Interviewer: What surface of the target does the binder cover?

Designer: A patch of helices and loops on a DivIVA domain-containing protein from an unclassified Crossiella, mixing acidic side chains with hydrophobic ones and a few arginines. The binder is a nanobody. Every structure and outcome here comes from a model's prediction, not a measurement.

Interviewer: The target sequence is: MNERGLTPKDIREVEFSMSTLLRRGYDEGEVDAFLDRVEATLRGADSVTARQVDEVTFSRPPLGRRGYNVDEVDAFLDQVVVTLSAVDEATG

The starting nanobody is: QVQLVESGGGLVQPGGSLRLSCAASGFTAKIRVMAWFRQAPGKEREGVSWLSSSSGSTTYVDSVKDRFTISRHNANNTVYLQMNMLKPEDTAIYYCAALVSRLPPERAGNMDYWGQGTQVTVSS

How do they meet?

Designer: Numbering sequentially along each chain, Lys30 and Arg32 in the binder's CDR1 form salt bridges with an acidic target helix. Three CDR2 serines hydrogen-bond to target Glu55, while CDR3 reaches from target Tyr26 and Arg60 to Asp74 and Asp78. This is our baseline, and each mutant is compared with the best design so far.

Interviewer: What does p.Arg32Ser do in CDR1?

Designer: The model rates it less likely to bind. Arg32 forms salt bridges with target Asp54 and Asp78 and hydrogen-bonds to the Asp54 backbone. Serine, short and uncharged, keeps no stable contact, and binder Ser54 also loses its bond to Asp54.

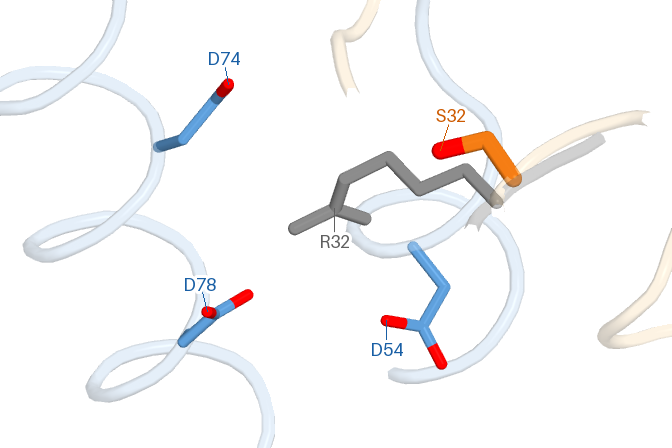
The p.Arg32Ser site near target Asp54, Asp74 and Asp78, with the old side chain gray, the new one orange and target residues blue. Each close-up shows one of several predicted models, with close polar atoms joined by dashes; the discussion ignores those that don't recur across predictions.

Interviewer: And p.Ser55Pro in CDR2?

Designer: It is about as likely to bind, by the model, so the baseline stays. Ser55's hydrogen bonds to target Glu55 disappear, as does binder Ser54's to Asp54, and proline only grazes target Arg51. Those bonds seem dispensable here.

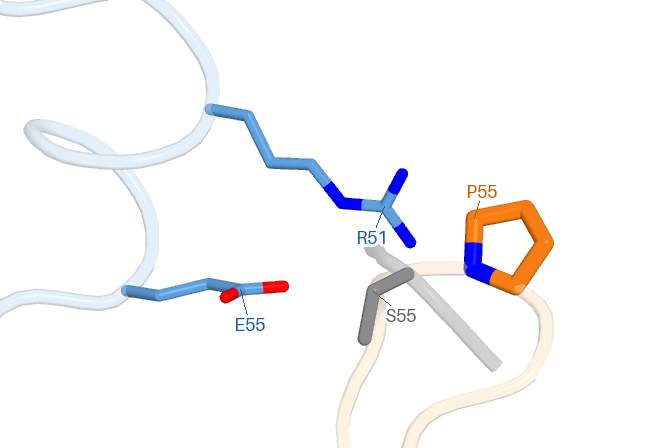
The p.Ser55Pro site with target Arg51 and Glu55.

Interviewer: What about p.Ser54Arg next door?

Designer: Binding becomes less likely in the prediction. Serine hydrogen-bonds to target Asp54 and Glu55, whereas arginine packs against Asp54 and forms a salt bridge with it alone. The added charge may be redundant, since binder Lys30 and Arg32 already pair with that aspartate.

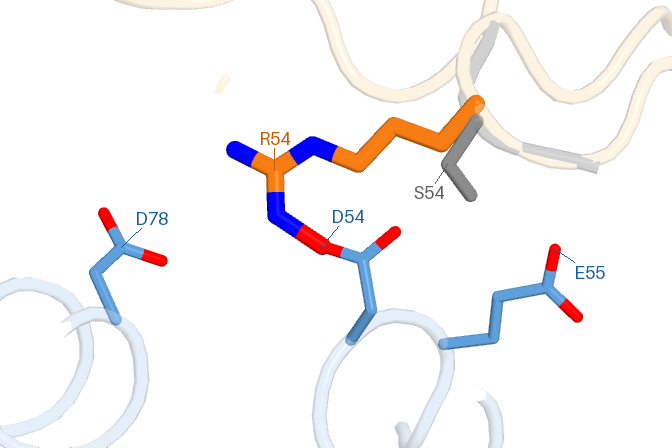
The p.Ser54Arg site with target Asp54, Glu55 and Asp78.

Interviewer: In CDR3, how does p.Pro104Phe fare?

Designer: It is less likely to bind, by the model. Proline only brushes target Thr57 and Phe58, and phenylalanine adds a backbone hydrogen bond with Phe58. The contacts don't explain the decline, though proline's rigidity may help shape the loop.

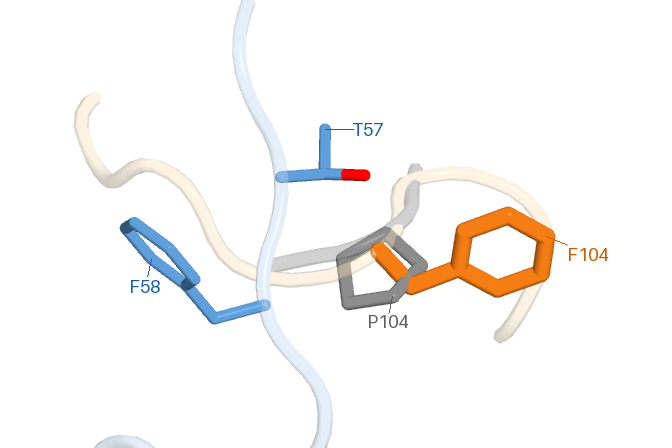
The p.Pro104Phe site with target Thr57 and Phe58.

Interviewer: And p.Leu103Phe?

Designer: This mutant is predicted to be more likely to bind, and becomes the baseline. Leucine packs only against target Tyr26, while phenylalanine covers Arg24, Gly25, Tyr26, Arg60 and Val70. Binder Pro104 also settles against target Thr57. A broad, flat ring apparently fills the space between these target loops better.

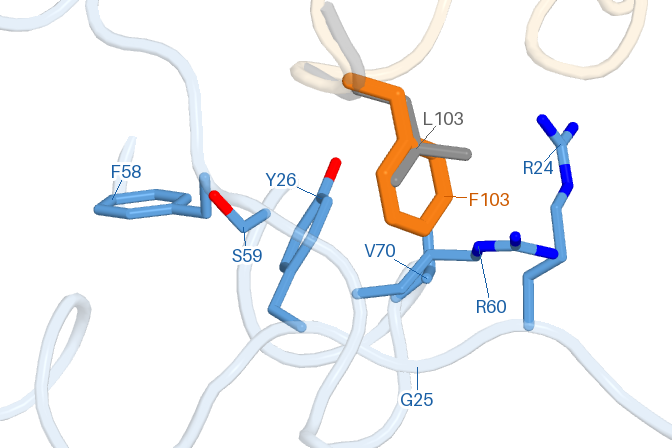
The p.Leu103Phe site with target Arg24, Gly25, Tyr26, Arg60 and Val70.

Interviewer: What happens with p.Arg102Tyr and p.Asn110Tyr together?

Designer: They make binding far less likely, and the model cannot place the nanobody with confidence. In the baseline, Arg102 packs against target Tyr26, Val56, Phe58 and Leu77, forms salt bridges with Asp74 and Asp78, and hydrogen-bonds to the target backbone. Asn110 makes a backbone hydrogen bond with target Arg24. Tyrosine cannot supply those salt bridges, but either mutation could be responsible.

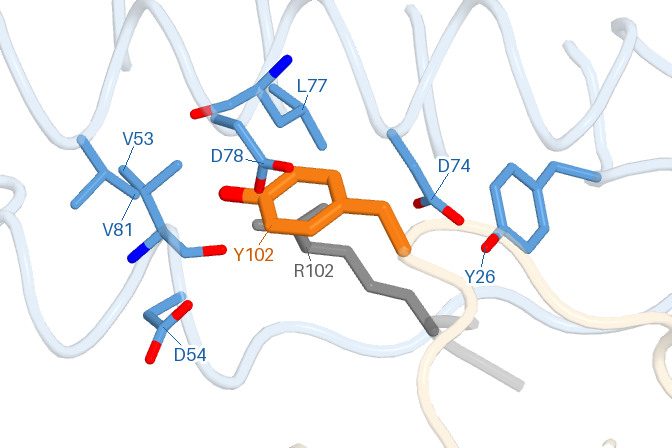
The p.Arg102Tyr site, overlaid on the baseline pose, with target Tyr26, Asp74, Leu77 and Asp78.

Interviewer: How about p.Asn110Lys alone?

Designer: By the model, it is far less likely to bind, with no reliable pose. Asn110 lies near target Arg24 and Arg60, so a positive lysine is plausibly repelled.

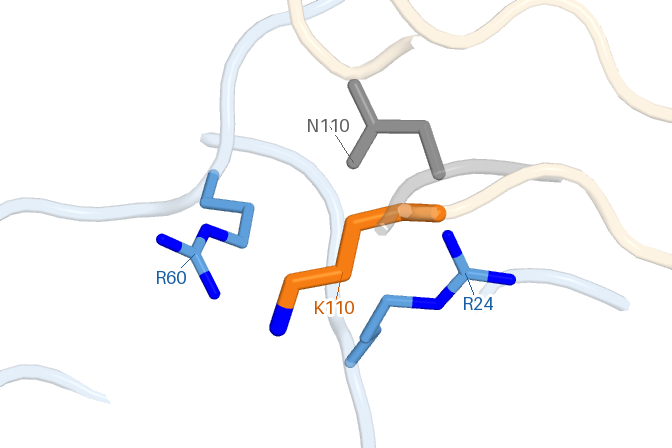
The p.Asn110Lys site, overlaid on the baseline pose, with target Arg24 and Arg60.

Interviewer: And p.Ser55Ala with p.Phe103Val?

Designer: The pair is far less likely to bind in the prediction. Alanine trades serine's hydrogen bond to target Glu55 for packing against Arg51. Valine reaches only target Tyr26 and Arg60, giving up Arg24, Gly25 and Val70. Since position 55 tolerates proline, I suspect the missing ring, but neither mutation is isolated.

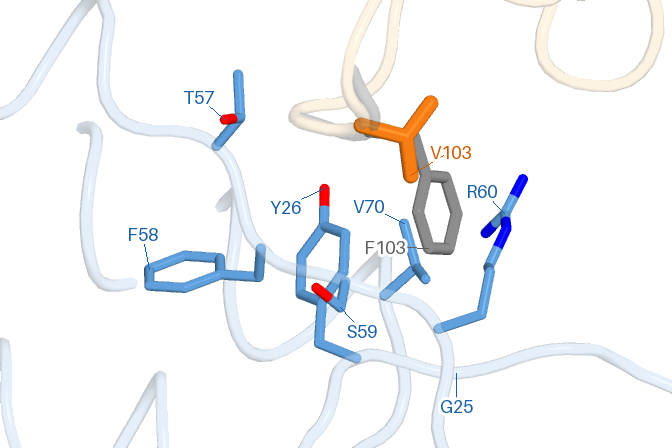
The p.Phe103Val site with target Gly25, Tyr26, Arg60 and Val70.

Interviewer: What comes of p.Arg102Lys with p.Met111Asp?

Designer: Again the model finds binding far less likely and settles on no trustworthy pose. Lysine keeps the charge but lacks arginine's broad hydrogen-bonding head. Met111 has no stable target contact, yet aspartate there might disturb CDR3 or repel the target's acids. This mutant cannot separate the two effects.

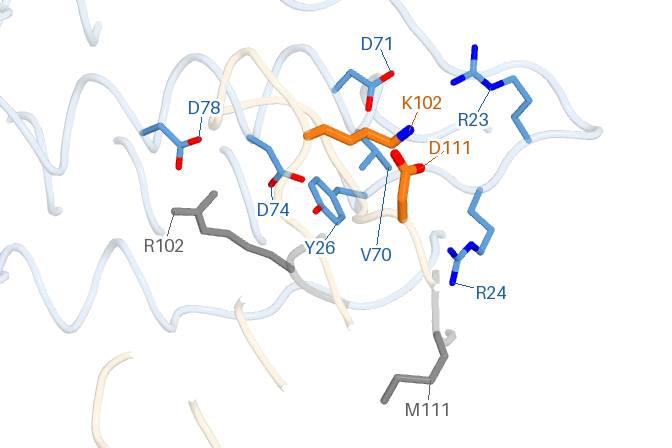
The p.Arg102Lys and p.Met111Asp sites, overlaid on the baseline pose, with target Tyr26, Asp71, Asp74 and Asp78.

Interviewer: And p.Arg102Glu?

Designer: It is far less likely to bind, by the model, and its placement is uncertain. Glutamate puts a negative charge where arginine pairs with target Asp74 and Asp78, presumably turning attraction into repulsion.

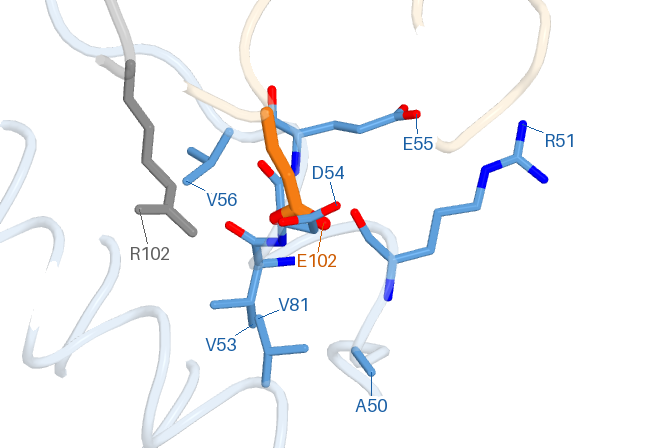
The p.Arg102Glu site, overlaid on the baseline pose, with target Val53, Asp54 and Val56.

Interviewer: What about p.Phe103Thr with p.Pro104Ser?

Designer: The predicted chance of binding falls sharply, and no dependable pose emerges. Small polar residues replace both the ring lying against target Tyr26 and the proline against Thr57. Lost packing and a looser loop could each contribute.

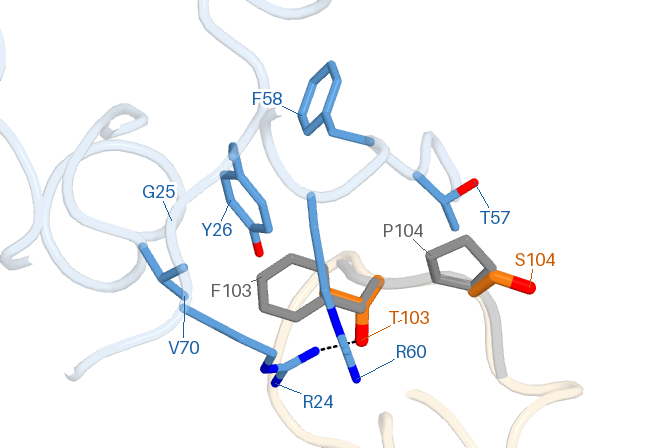
The p.Phe103Thr and p.Pro104Ser sites with target Tyr26, Thr57, Arg60 and Val70.

Interviewer: How does p.Ser101Thr fare in CDR3?

Designer: The model makes it more likely to bind, so it joins Phe103 in the baseline. Serine only skims target Tyr26, Val70 and Asp74. Threonine packs against Val70, probably helped by its extra methyl group, and binder Arg102 gains packing against target Asp54.

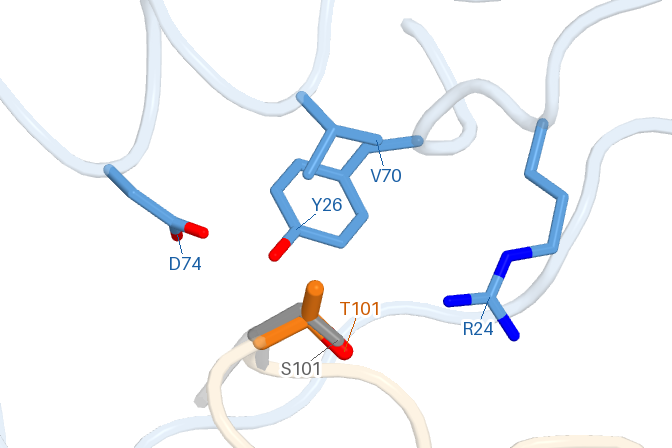
The p.Ser101Thr site with target Tyr26, Val70 and Asp74.

Interviewer: And the reversion p.Phe103Leu?

Designer: It is less likely to bind, by the model. Phenylalanine now covers target Gly25, Tyr26, Ser59, Arg60 and Val70, while leucine reaches only Tyr26 and Arg60. The ring's advantage holds with Thr101 present.

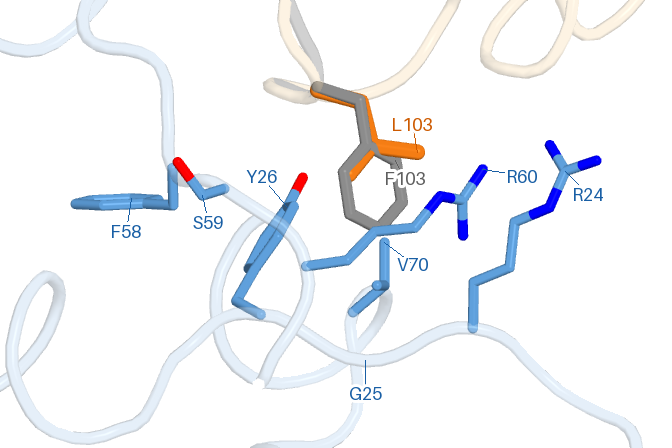
The p.Phe103Leu site with target Gly25, Tyr26, Ser59, Arg60 and Val70.

Interviewer: Back in CDR2, what does p.Ser55Trp do?

Designer: The predicted likelihood of binding stays about level, so it is not adopted. Serine touches target Arg51 and hydrogen-bonds to Glu55. Tryptophan spreads over Ala50, Arg51, Asp54 and Glu55 and bonds to Asp54, while binder Ser57 gains bonds to target Arg51 and Glu55. However, binder Arg32 and Ser54 each lose a hydrogen bond, and Arg102 loses a salt bridge with target Asp54. Gains and losses seem to cancel.

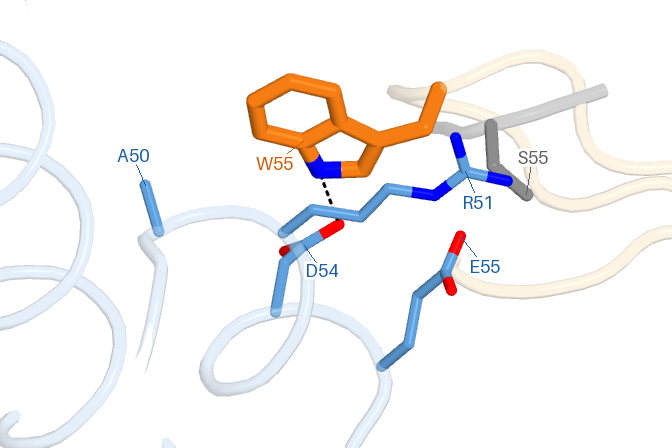
The p.Ser55Trp site with target Ala50, Arg51, Asp54 and Glu55.

Interviewer: And p.Asn110Met?

Designer: That mutant is less likely to bind, the model says. In this baseline, asparagine hydrogen-bonds to target Arg60. Methionine packs against Arg60 instead and makes a backbone bond with Arg24, while binder Arg102 loses its salt bridge with target Asp54. A compact, neutral polar group seems to suit this spot better.

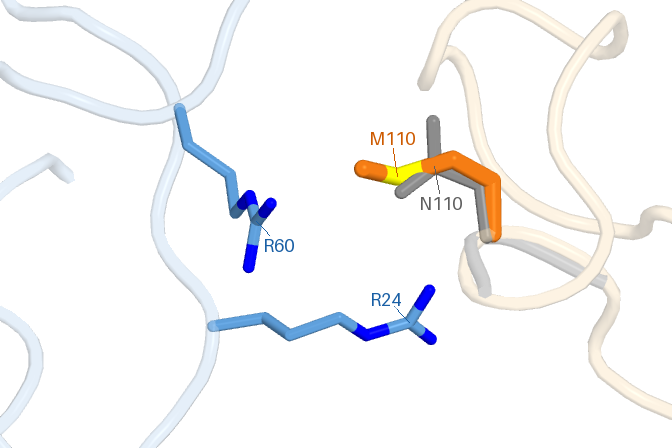
The p.Asn110Met site with target Arg24 and Arg60.

Interviewer: What about p.Arg102Lys by itself?

Designer: By the model, it is less likely to bind. Lysine keeps the packing against target Tyr26, Val56, Phe58 and Leu77, along with backbone bonds, but loses the salt bridges to Asp54, Asp74 and Asp78. Binder Ser52 and Ser55 lose contacts too. Charge alone appears insufficient, perhaps because arginine's guanidinium can engage several carboxylates at once.

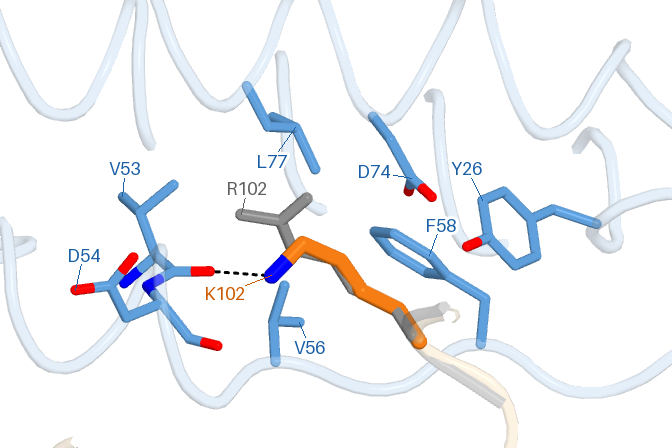
The p.Arg102Lys site with target Tyr26, Asp54, Phe58, Asp74 and Leu77.

Interviewer: And p.Ser52His with p.Ser55Trp?

Designer: Together they are predicted to be more likely to bind, and both enter the baseline. Histidine packs against target Glu55 and tryptophan against Ala50, Arg51 and Asp54, replacing the serines' hydrogen bonds to Glu55. Binder Ser57 picks up a bond to that glutamate as Ser54 loses one, and binder Arg32 leaves target Asp54 and packs against Asp74. Tryptophan alone makes little difference, so histidine tips the balance, though it may need tryptophan beside it.

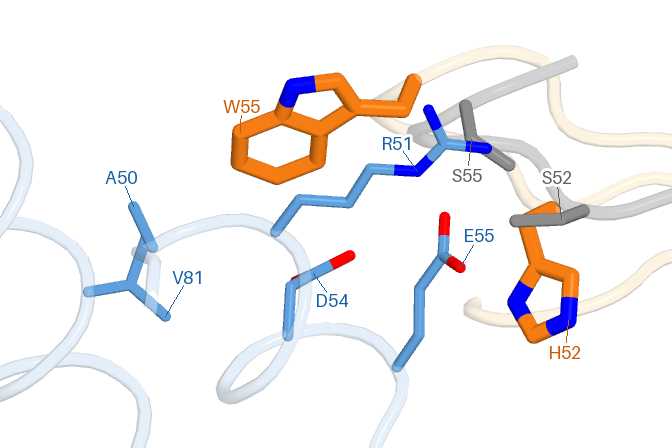
The p.Ser52His and p.Ser55Trp sites with target Ala50, Arg51, Asp54 and Glu55.

Interviewer: How does p.Phe103Asn fare?

Designer: Binding is less likely in the model. Asparagine only grazes target Tyr26, Thr57, Phe58 and Arg60, and binder Thr101 loses its packing against target Val70. A small polar side chain apparently cannot replace the ring's broad surface.

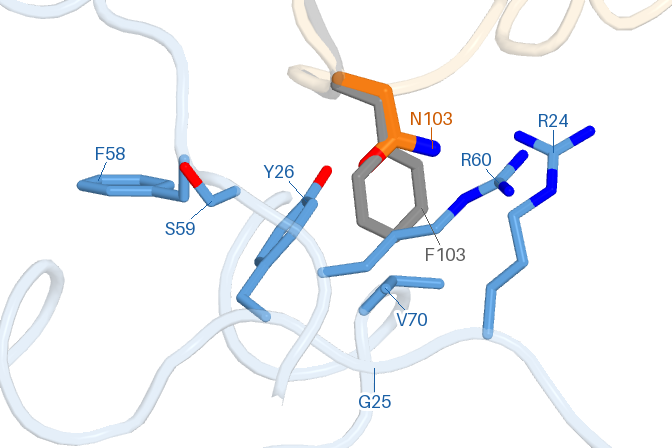
The p.Phe103Asn site with target Tyr26, Phe58, Arg60 and Val70.

Interviewer: And p.Arg32Phe?

Designer: It is less likely to bind, by the model. Arginine packs against target Asp74 and pairs with Asp78, whereas phenylalanine rests on Glu55 and Thr57. Binder Arg102 gains two bonds to the target backbone but loses its own salt bridge with Asp78, and Pro104 comes off target Thr57. As with serine here, losing the positive charge probably matters.

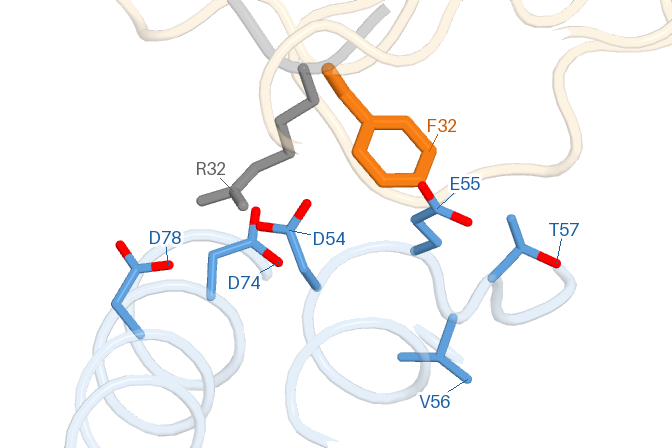
The p.Arg32Phe site with target Glu55, Thr57, Asp74 and Asp78.

Interviewer: Which design comes out best overall?

Designer: The one carrying p.Ser52His, p.Ser55Trp, p.Ser101Thr and p.Leu103Phe. By the model, it is far more likely to bind than the starting nanobody, and its interface is predicted with confidence.

Its sequence is: QVQLVESGGGLVQPGGSLRLSCAASGFTAKIRVMAWFRQAPGKEREGVSWLHSSWGSTTYVDSVKDRFTISRHNANNTVYLQMNMLKPEDTAIYYCAALVTRFPPERAGNMDYWGQGTQVTVSS

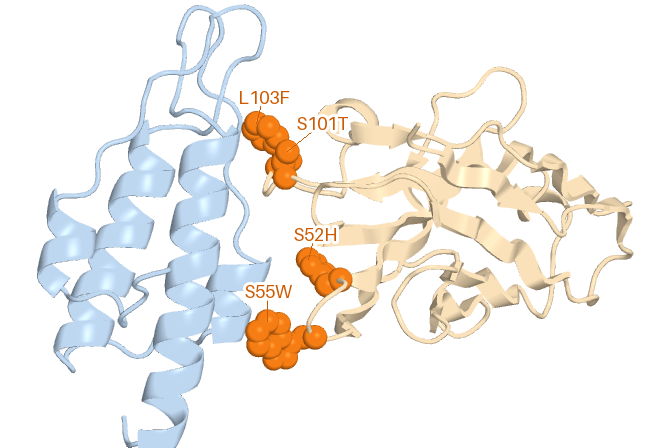
The whole final complex, with the target pale blue, the binder pale orange and side chains that differ from the start as orange spheres.

Interviewer: So what does this target want from a binder?

Designer: The predictions favor a CDR3 built around Arg102, which lies along the target's hydrophobic residues and pairs with Asp74 and Asp78. Beside it they favor an aromatic ring at 103 between target Tyr26, Arg60 and Val70, threonine at 101 against Val70, proline at 104, and asparagine at 110 for target Arg60.

In CDR1 they favor keeping Arg32 near target Asp78. Binder Lys30 also pairs with target Asp54, though no mutant tests it. In CDR2, position 55 is tolerant, and histidine at 52 with tryptophan at 55 does best.

They disfavor lysine and especially glutamate at 102, smaller side chains at 103, phenylalanine at 104, methionine and especially lysine at 110, uncharged replacements at 32, and arginine at 54.